# Fitting a minibinder to a Haemophilus RelE/ParE toxin

An arginine on one of the target's strands sits where two kinds of surface meet. Some of its neighbors are lysines and other arginines, which carry positive charge, while others form a hydrophobic patch. The target is a type II toxin-antitoxin system RelE/ParE family toxin from Haemophilus, and the binder is an 81-residue protein with four helices.

Target sequence: MTYKLTFSPKAKKEWDKLGDTIKNQFKKKLLERLENPHVPADRLSGFSGVFYKIKLRSVGYRLVYEVIEDKVIVYVLAVGKRERAEVYTAARDRLN

Starting binder: SMRAVAEVIARGQDAYFEEHLPDLLPRYERIARRMRRRLARARTDEEILQILDDDFDDIEFNLGLPDFAADFARALARAAQ

The predicted pose of the binder on its target:
Amino acid sequence: MTYKLTFSPKAKKEWDKLGDTIKNQFKKKLLERLENPHVPADRLSGFSGVFYKIKLRSVGYRLVYEVIEDKVIVYVLAVGKRERAEVYTAARDRLN
Amino acid sequence: SMRAVAEVIARGQDAYFEEHLPDLLPRYERIARRMRRRLARARTDEEILQILDDDFDDIEFNLGLPDFAADFARALARAAQ
Repeated sequence: MTYKLTFSPKAKKEWDKLGDTIKNQFKKKLLERLENPHVPADRLSGFSGVFYKIKLRSVGYRLVYEVIEDKVIVYVLAVGKRERAEVYTAARDRLN
Repeated sequence: SMRAVAEVIARGQDAYFEEHLPDLLPRYERIARRMRRRLARARTDEEILQILDDDFDDIEFNLGLPDFAADFARALARAAQ
């Protein structure tokens, strides 16, 4: 069963700003998820819907989607680069 | 060590929610318990880093706080002074 891919308006704008190399990497992973969107290792926990993430770890990009089972939809909610360097720097500074 | 960094972050997140976002404490505490259970089983610095990264994702998305990592970093930096 193949799920249909849909973007929220905000996620579509974020997607359109991505470079082609990043888009192509996400497209490849999304094609796999449209055949099987339930990936337990990537589940975002603590929320009432069924949400998953896709990480491009080497480049620090993340995509978040919801699985809307009754409509057979993978609904992309957000995509972009996530940086955490400032947190780790601040935490290390407190150890000194 | 990354485990020492993780403890600073975990204690700092507890304090941050208690002080600034107490209405979110019940939901935050579920996320925090999962993170601490994973940290207790982690064996390598790489595993610990991934657990911390996942924890920020869970907070930011599930609690609707897209700027949490930046806000929290600033709070930690001020406390060090």

All structures and binding effects described here come from computation rather than laboratory measurement.

That arginine is the target's R62. In the starting model, binder helix 3 presents acidic side chains to it and to target K53, K55 and R84, while binder F61 lies on the hydrophobic patch. Binder helices 1 and 4 rest against the target's C-terminal helix. Each variant is made from, and compared with, the best design so far, called the working design.

## The target's strands and C-terminal helix

If the binder takes on D53P/F61M/A79E, its engagement with the target is predicted to be severely impaired. Originally, binder D53 forms salt bridges with target K55 and R84, F61 rests on target L44, F51, V64 and L77, and A79 grazes target R94. The variant cannot be placed reliably on the target. A proline that removes a charge and disrupts helix 3 is a plausible cause, though the other substitutions may contribute.

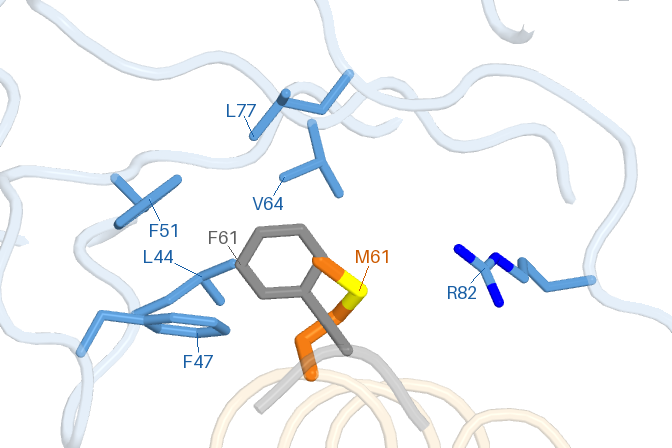
Binder F61M near target L44, F51, V64 and L77, with the old side chain in gray, the new one in orange and target residues in blue. Dashes in these pictures mark polar contacts in a single prediction; a bond that most other predictions lack is treated as absent in the text.

L76P, placed in the working design, appears strongly unfavorable to predicted binding. Binder L76 extends from helix 4 onto target A90, A91 and R94, and with proline there the model finds no dependable arrangement of the complex. Proline offers less hydrophobic reach and lacks the backbone NH that a helix uses for hydrogen bonding, so both packing and helix shape may suffer.

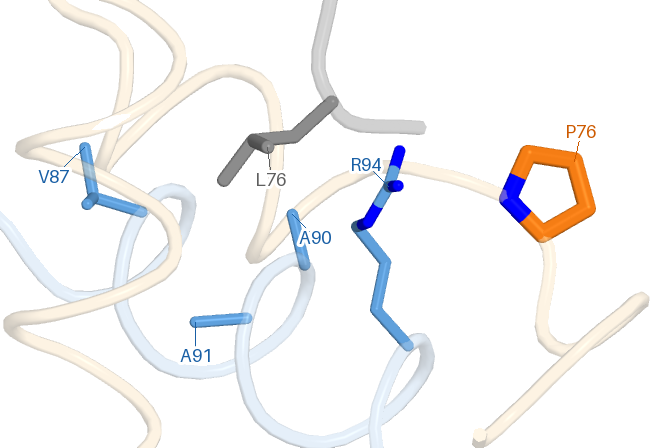
Binder L76P overlaid on the earlier design's pose, beside target V87, A90, A91 and R94.

With A79V in place, the binder roughly matches the working design in predicted binding. Valine on helix 4 leans against target R94, which alanine only skims, and a backbone hydrogen bond appears between binder D53 and target R84. These additions bring no clear benefit, so the starting sequence remains the working design.

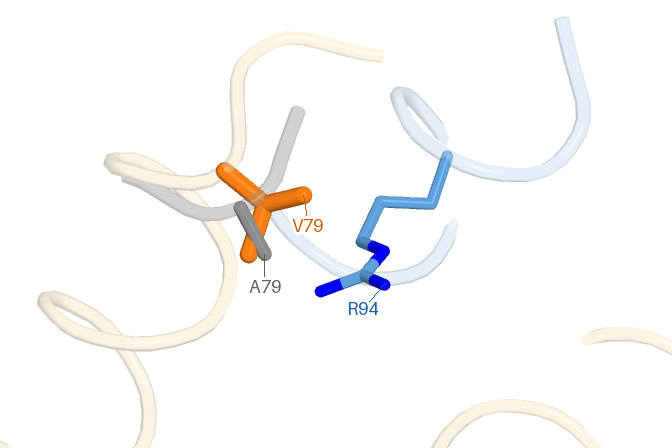
Binder A79V beside target R94.

## The loop around target S45 and the nearby lysines

N62G is expected to improve binding greatly. Binder N62, in helix 3, hydrogen bonds to the backbone of target S45 and lies against G46, whereas glycine only brushes that loop. Helix 2 now joins in: binder R27 hydrogen bonds to the backbone of target G46, and binder I31 settles on S45 and G46.

Removing the side chain may let the loop nestle closer to the binder, outweighing losses such as the salt bridge from binder D57 to target K55. This variant becomes the working design.

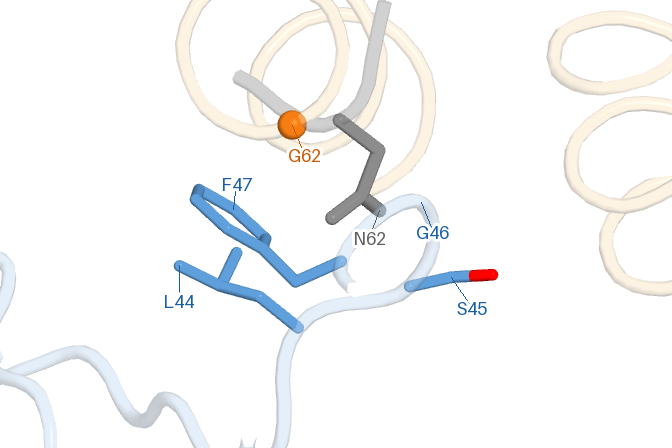
Binder N62G beside target L44, S45, G46 and F47.

If the binder acquires L49V/D54Y/D57R, its modelled engagement will likely be much poorer. Beforehand, binder L49 contacts target Y88, D54 pairs with target K53 and K55, and D57 pairs with target K53, R62 and R84. Afterward, no trustworthy placement emerges. Removing one acid and reversing the charge of another probably suits this positive surface badly, although the individual effects cannot be separated.

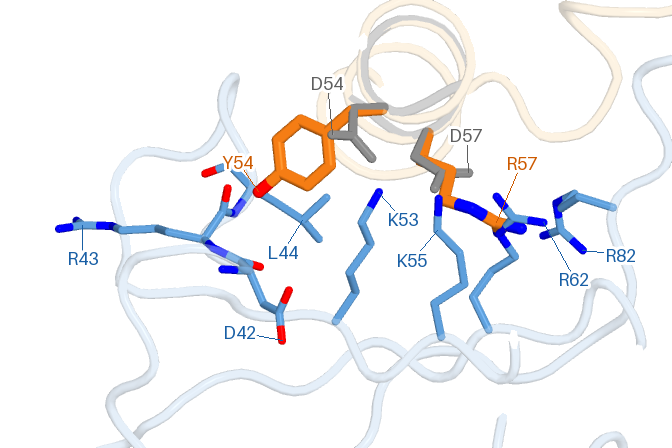
Binder D57R and D54Y overlaid on the earlier design's pose, near target K53, K55, R62 and R82.

It seems that I31L/D54A/A77Q is unfavorable to computed binding. Leucine at binder position 31 keeps the contact with target S45 but not G46, and Q77 makes only glancing contact with target E86 and A90. Alanine at 54 gives up the salt bridges to target K53 and K55. That is the most obvious chemical loss, and a possible reason for the decline.

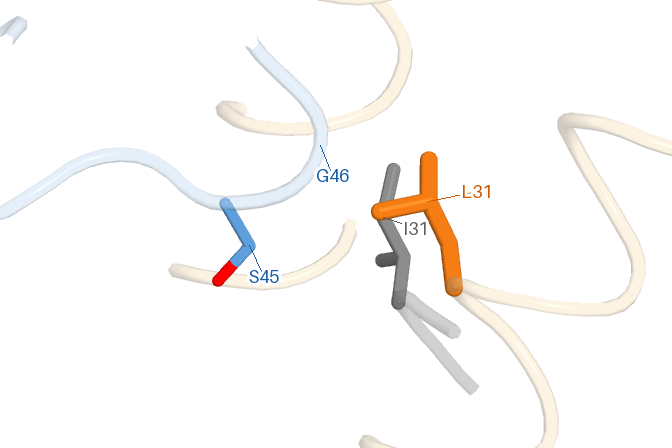
Binder I31L beside target S45 and G46.

With R34L in place, the binder is predicted to perform about as well as the working design. Binder R34, on helix 2, donates a hydrogen bond to the backbone of target R43. Leucine's side chain cannot do this and scarcely reaches target S45, which suggests the bond is dispensable. The substitution is not kept.

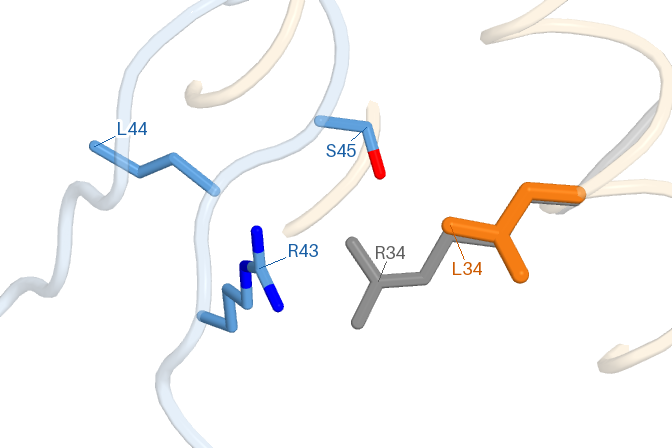
Binder R34L near target R43, L44 and S45.

## The target's C-terminal helix and the loop leading into it

A79Q is expected to leave binding essentially as it is. Glutamine turns a faint contact with target R94 into a hydrogen bond, perhaps gaining little because both side chains could otherwise bond to water. Neither valine nor glutamine makes a clear difference at binder position 79, and alanine stays.

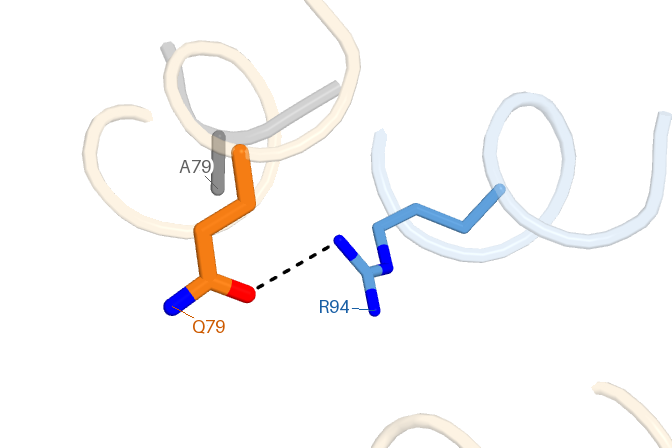
Binder A79Q beside target R94.

If the binder takes on E60G/F61W/A73T, its hold on the target is predicted to weaken sharply. Glycine removes binder E60's salt bridges to target R82 and R84 and may loosen helix 3. Binder F61, which in this working design lies against target F47, R62, V64, A78 and R82, gives way to a tryptophan on L44, V64 and L77. Binder T73 keeps alanine's contacts with target E86 and V87. The lost charge and the bulkier ring are both reasonable suspects.

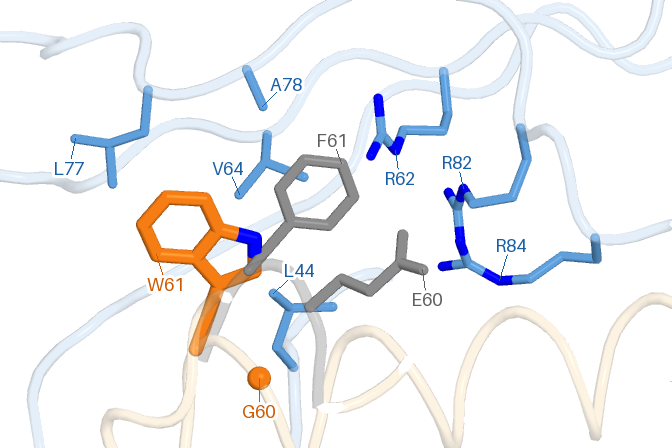
Binder F61W and E60G among target L44, R62, V64, L77, R82 and R84.

E18R/L49E/A69Q, added to the working design, appears favorable to predicted binding. Binder position 49 trades packing against target Y88 for a salt bridge with R84. Binder Q69, on helix 4, reaches farther than alanine, hydrogen bonding to target R82 and the backbone of E83 while resting on V87. Position 18 has no persistent target contact before or after.

The new polar side chains seem well suited to this charged loop, though this variant alone cannot assign the credit. All three substitutions enter the working design.

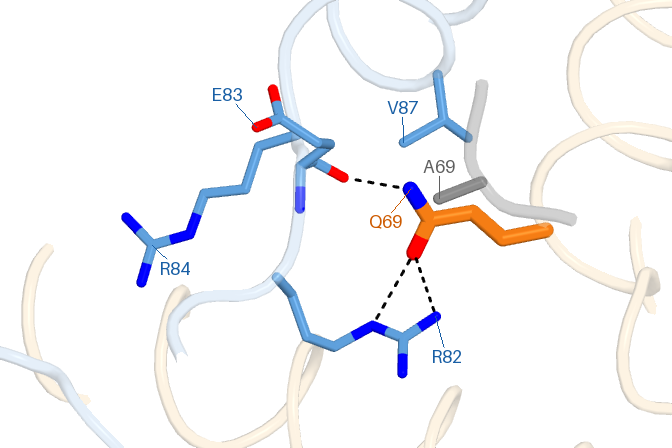
Binder A69Q beside target R82, E83, R84 and V87.

With A80S in place, the binder comes out about level with the working design in computed binding. Binder A80 sits against target R94, and the more polar serine hardly meets it. This contact near the tip of helix 4 apparently contributes little, and alanine is retained.

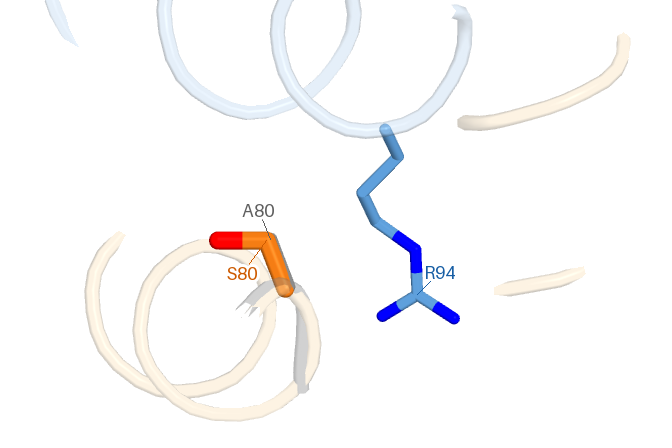
Binder A80S beside target R94.

## Around target R62

R34K/D57A/F72Y is expected to weaken binding substantially. Binder K34 preserves the hydrogen bond that R34 now makes to target S45, while Y72 largely loses phenylalanine's packing on target V87. Binder D57 surrenders its salt bridges to target K53, R62 and R82, leaving an alanine against L44. Taking the acid out of that positive cluster is a likely cost, possibly compounded by the looser packing at 72.

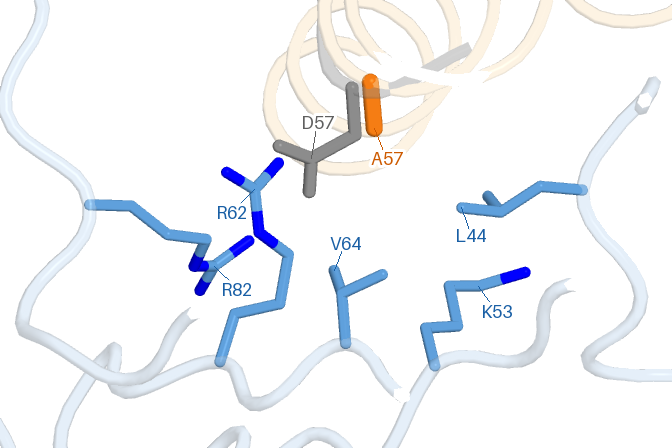
Binder D57A among target L44, K53, R62, V64 and R82.

If the binder adopts D53E/E60V/L76K, its predicted engagement falls steeply. Binder position 53 leaves target R82 and R84 to pair with R62, V60 loses the salt bridge to target R82, and K76 abandons leucine's place on target A90, A91 and R94. The whole binder shifts, shedding helix 1 contacts too. Charge pairing and hydrophobic packing are disturbed together, so no single substitution can take the blame.

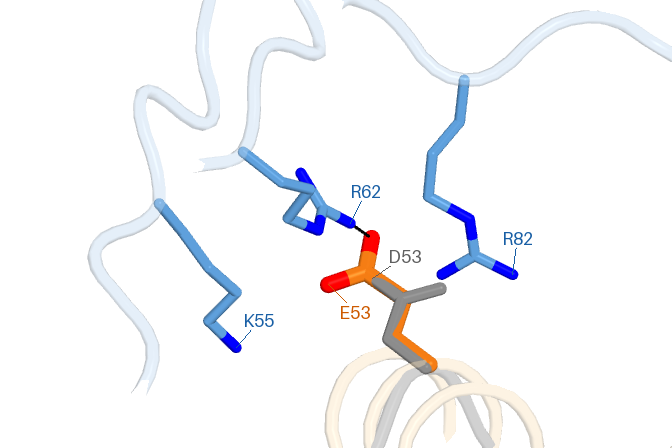
Binder D53E near target K55, R62 and R82, with the old binder overlaid on the new pose.

## The flanks of the interface

It seems that A4W/R30F/F72V works against binding in the model. Binder W4 still touches target L95, and F30 still touches target F47, so neither aromatic ring finds a new partner. Valine at binder position 72 falls almost out of reach of target V87. That lost packing may explain the decline, although the other substitutions could carry costs of their own.

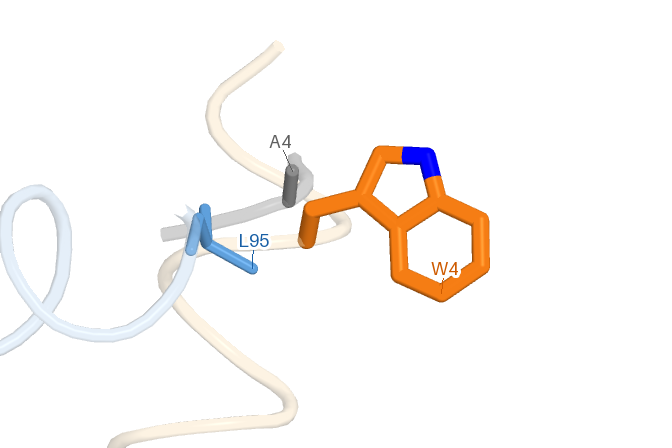
Binder A4W beside target L95.

With R34E in place, the binder is predicted to keep pace with the working design. The hydrogen bond to target S45 disappears, and glutamate finds no lasting partner. Together with the leucine result, this suggests that binder position 34 tolerates very different chemistry. Arginine stays.

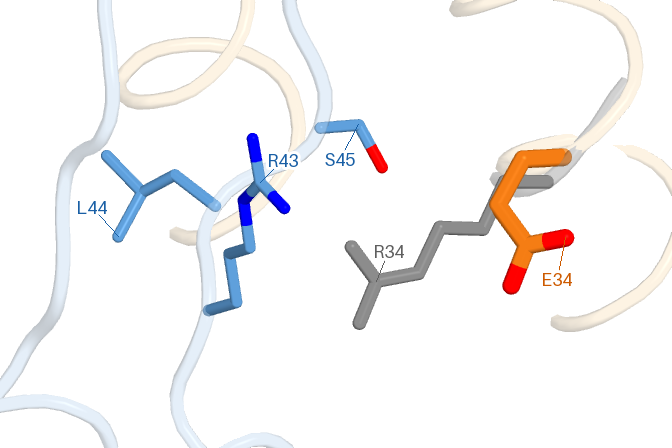
Binder R34E near target R43, L44 and S45.

Q69A is expected to leave binding about the same. Restoring the binder's original alanine removes the hydrogen bonds to target R82 and E83 and most of the contact with V87, which binder I9 now touches. Glutamine therefore seems unnecessary for the earlier gain from E18R/L49E/A69Q. The salt bridge from binder E49 is a more plausible source, but it is never tested alone. The working design keeps Q69.

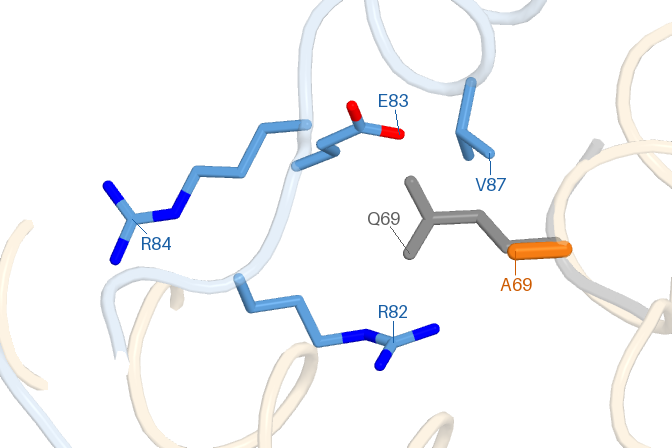
Binder Q69A beside target R82, E83, R84 and V87.

## Where the arginines meet the hydrophobic patch

If the binder takes on E60D, its modelled engagement will likely be impaired. Aspartate keeps the salt bridge to target R82 and adds one to R84, but contacts rearrange elsewhere, and binder R27 and R30 both leave target F47. The shorter side chain may pull the binder into a less favorable position, or it may support helix 3 less well. Matching the charge is apparently not enough here.

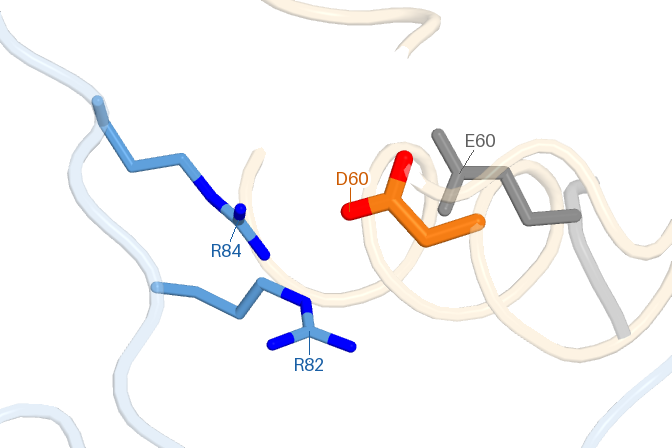
Binder E60D beside target R82 and R84.

F61E, placed in the working design, appears highly unfavorable to predicted binding. Binder F61 here covers target L44, F51, V64 and L77. Glutamate touches target F47 and V64 and forms salt bridges with R62 and R82, leaving much of that patch behind. Even on so positive a target, extra charge pairing seems a poor exchange for a buried aromatic ring.

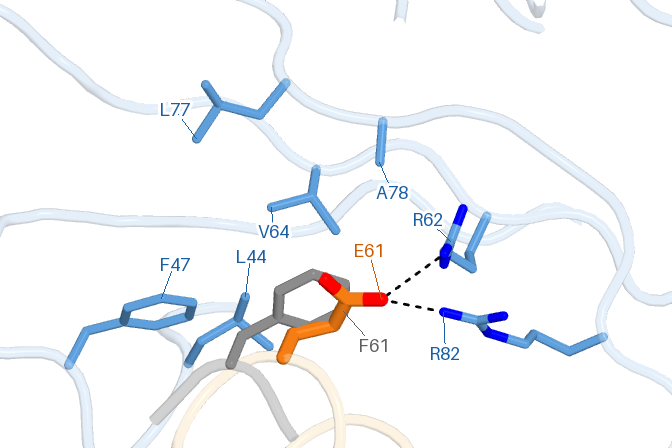
Binder F61E among target L44, F47, R62, V64, L77 and R82.

With D53G/F61W/A80R in place, the binder falls far short of the working design in computed binding. Glycine loses binder D53's packing on target R82 and its salt bridge to R84, and binder E49 loses its bridge as well. Binder W61 stays on the hydrophobic patch but exchanges target F51 for A78, while R80 only skims target D93 and R94. Both tryptophan variants also replace a helix 3 acid with glycine, so tryptophan's own effect remains uncertain.

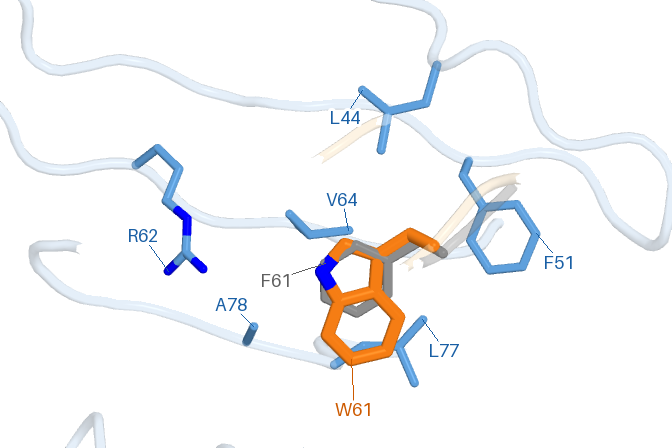
Binder F61W among target L44, F51, R62, V64, L77 and A78.

## The whole interface

The best design overall carries E18R/L49E/N62G/A69Q. It is predicted to bind far better than the starting binder, and its interface is modelled with confidence.

Final binder: SMRAVAEVIARGQDAYFREHLPDLLPRYERIARRMRRRLARARTDEEIEQILDDDFDDIEFGLGLPDFQADFARALARAAQ

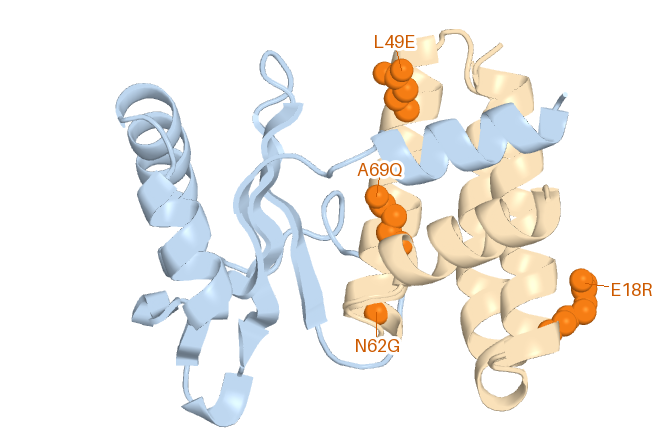
The whole final complex, with the target in pale blue, the binder in pale orange and side chains that differ from the start as orange spheres.

The predictions favor an acidic helix facing the target's K53, K55, R62, R82 and R84. Binder E49, D53, D54, D57 and E60 supply that charge, with glutamate preferred to aspartate at 60. Next to them, binder position 61 is best served by a hydrophobic ring, phenylalanine among the residues tried, covering target L44, F51, V64 and L77. Glycine at binder position 62 gives the clearest single gain, probably by making room for the target's loop. In the final model its backbone hydrogen bonds to the backbone of target F47 and S48.

Along the target's C-terminal helix, the favored designs keep nonpolar side chains: binder V8, I9, F56, F72 and L76. The first three are never varied, so their role rests on modelled contacts alone. Binder positions 34, 69, 79 and 80 tolerate the single substitutions tried, even when hydrogen bonds come or go.

The predictions argue against proline in the contacting helices and against an acid at binder position 61. Removing or reversing helix 3's negative charges and replacing F72 also look risky, although that evidence comes from combined substitutions.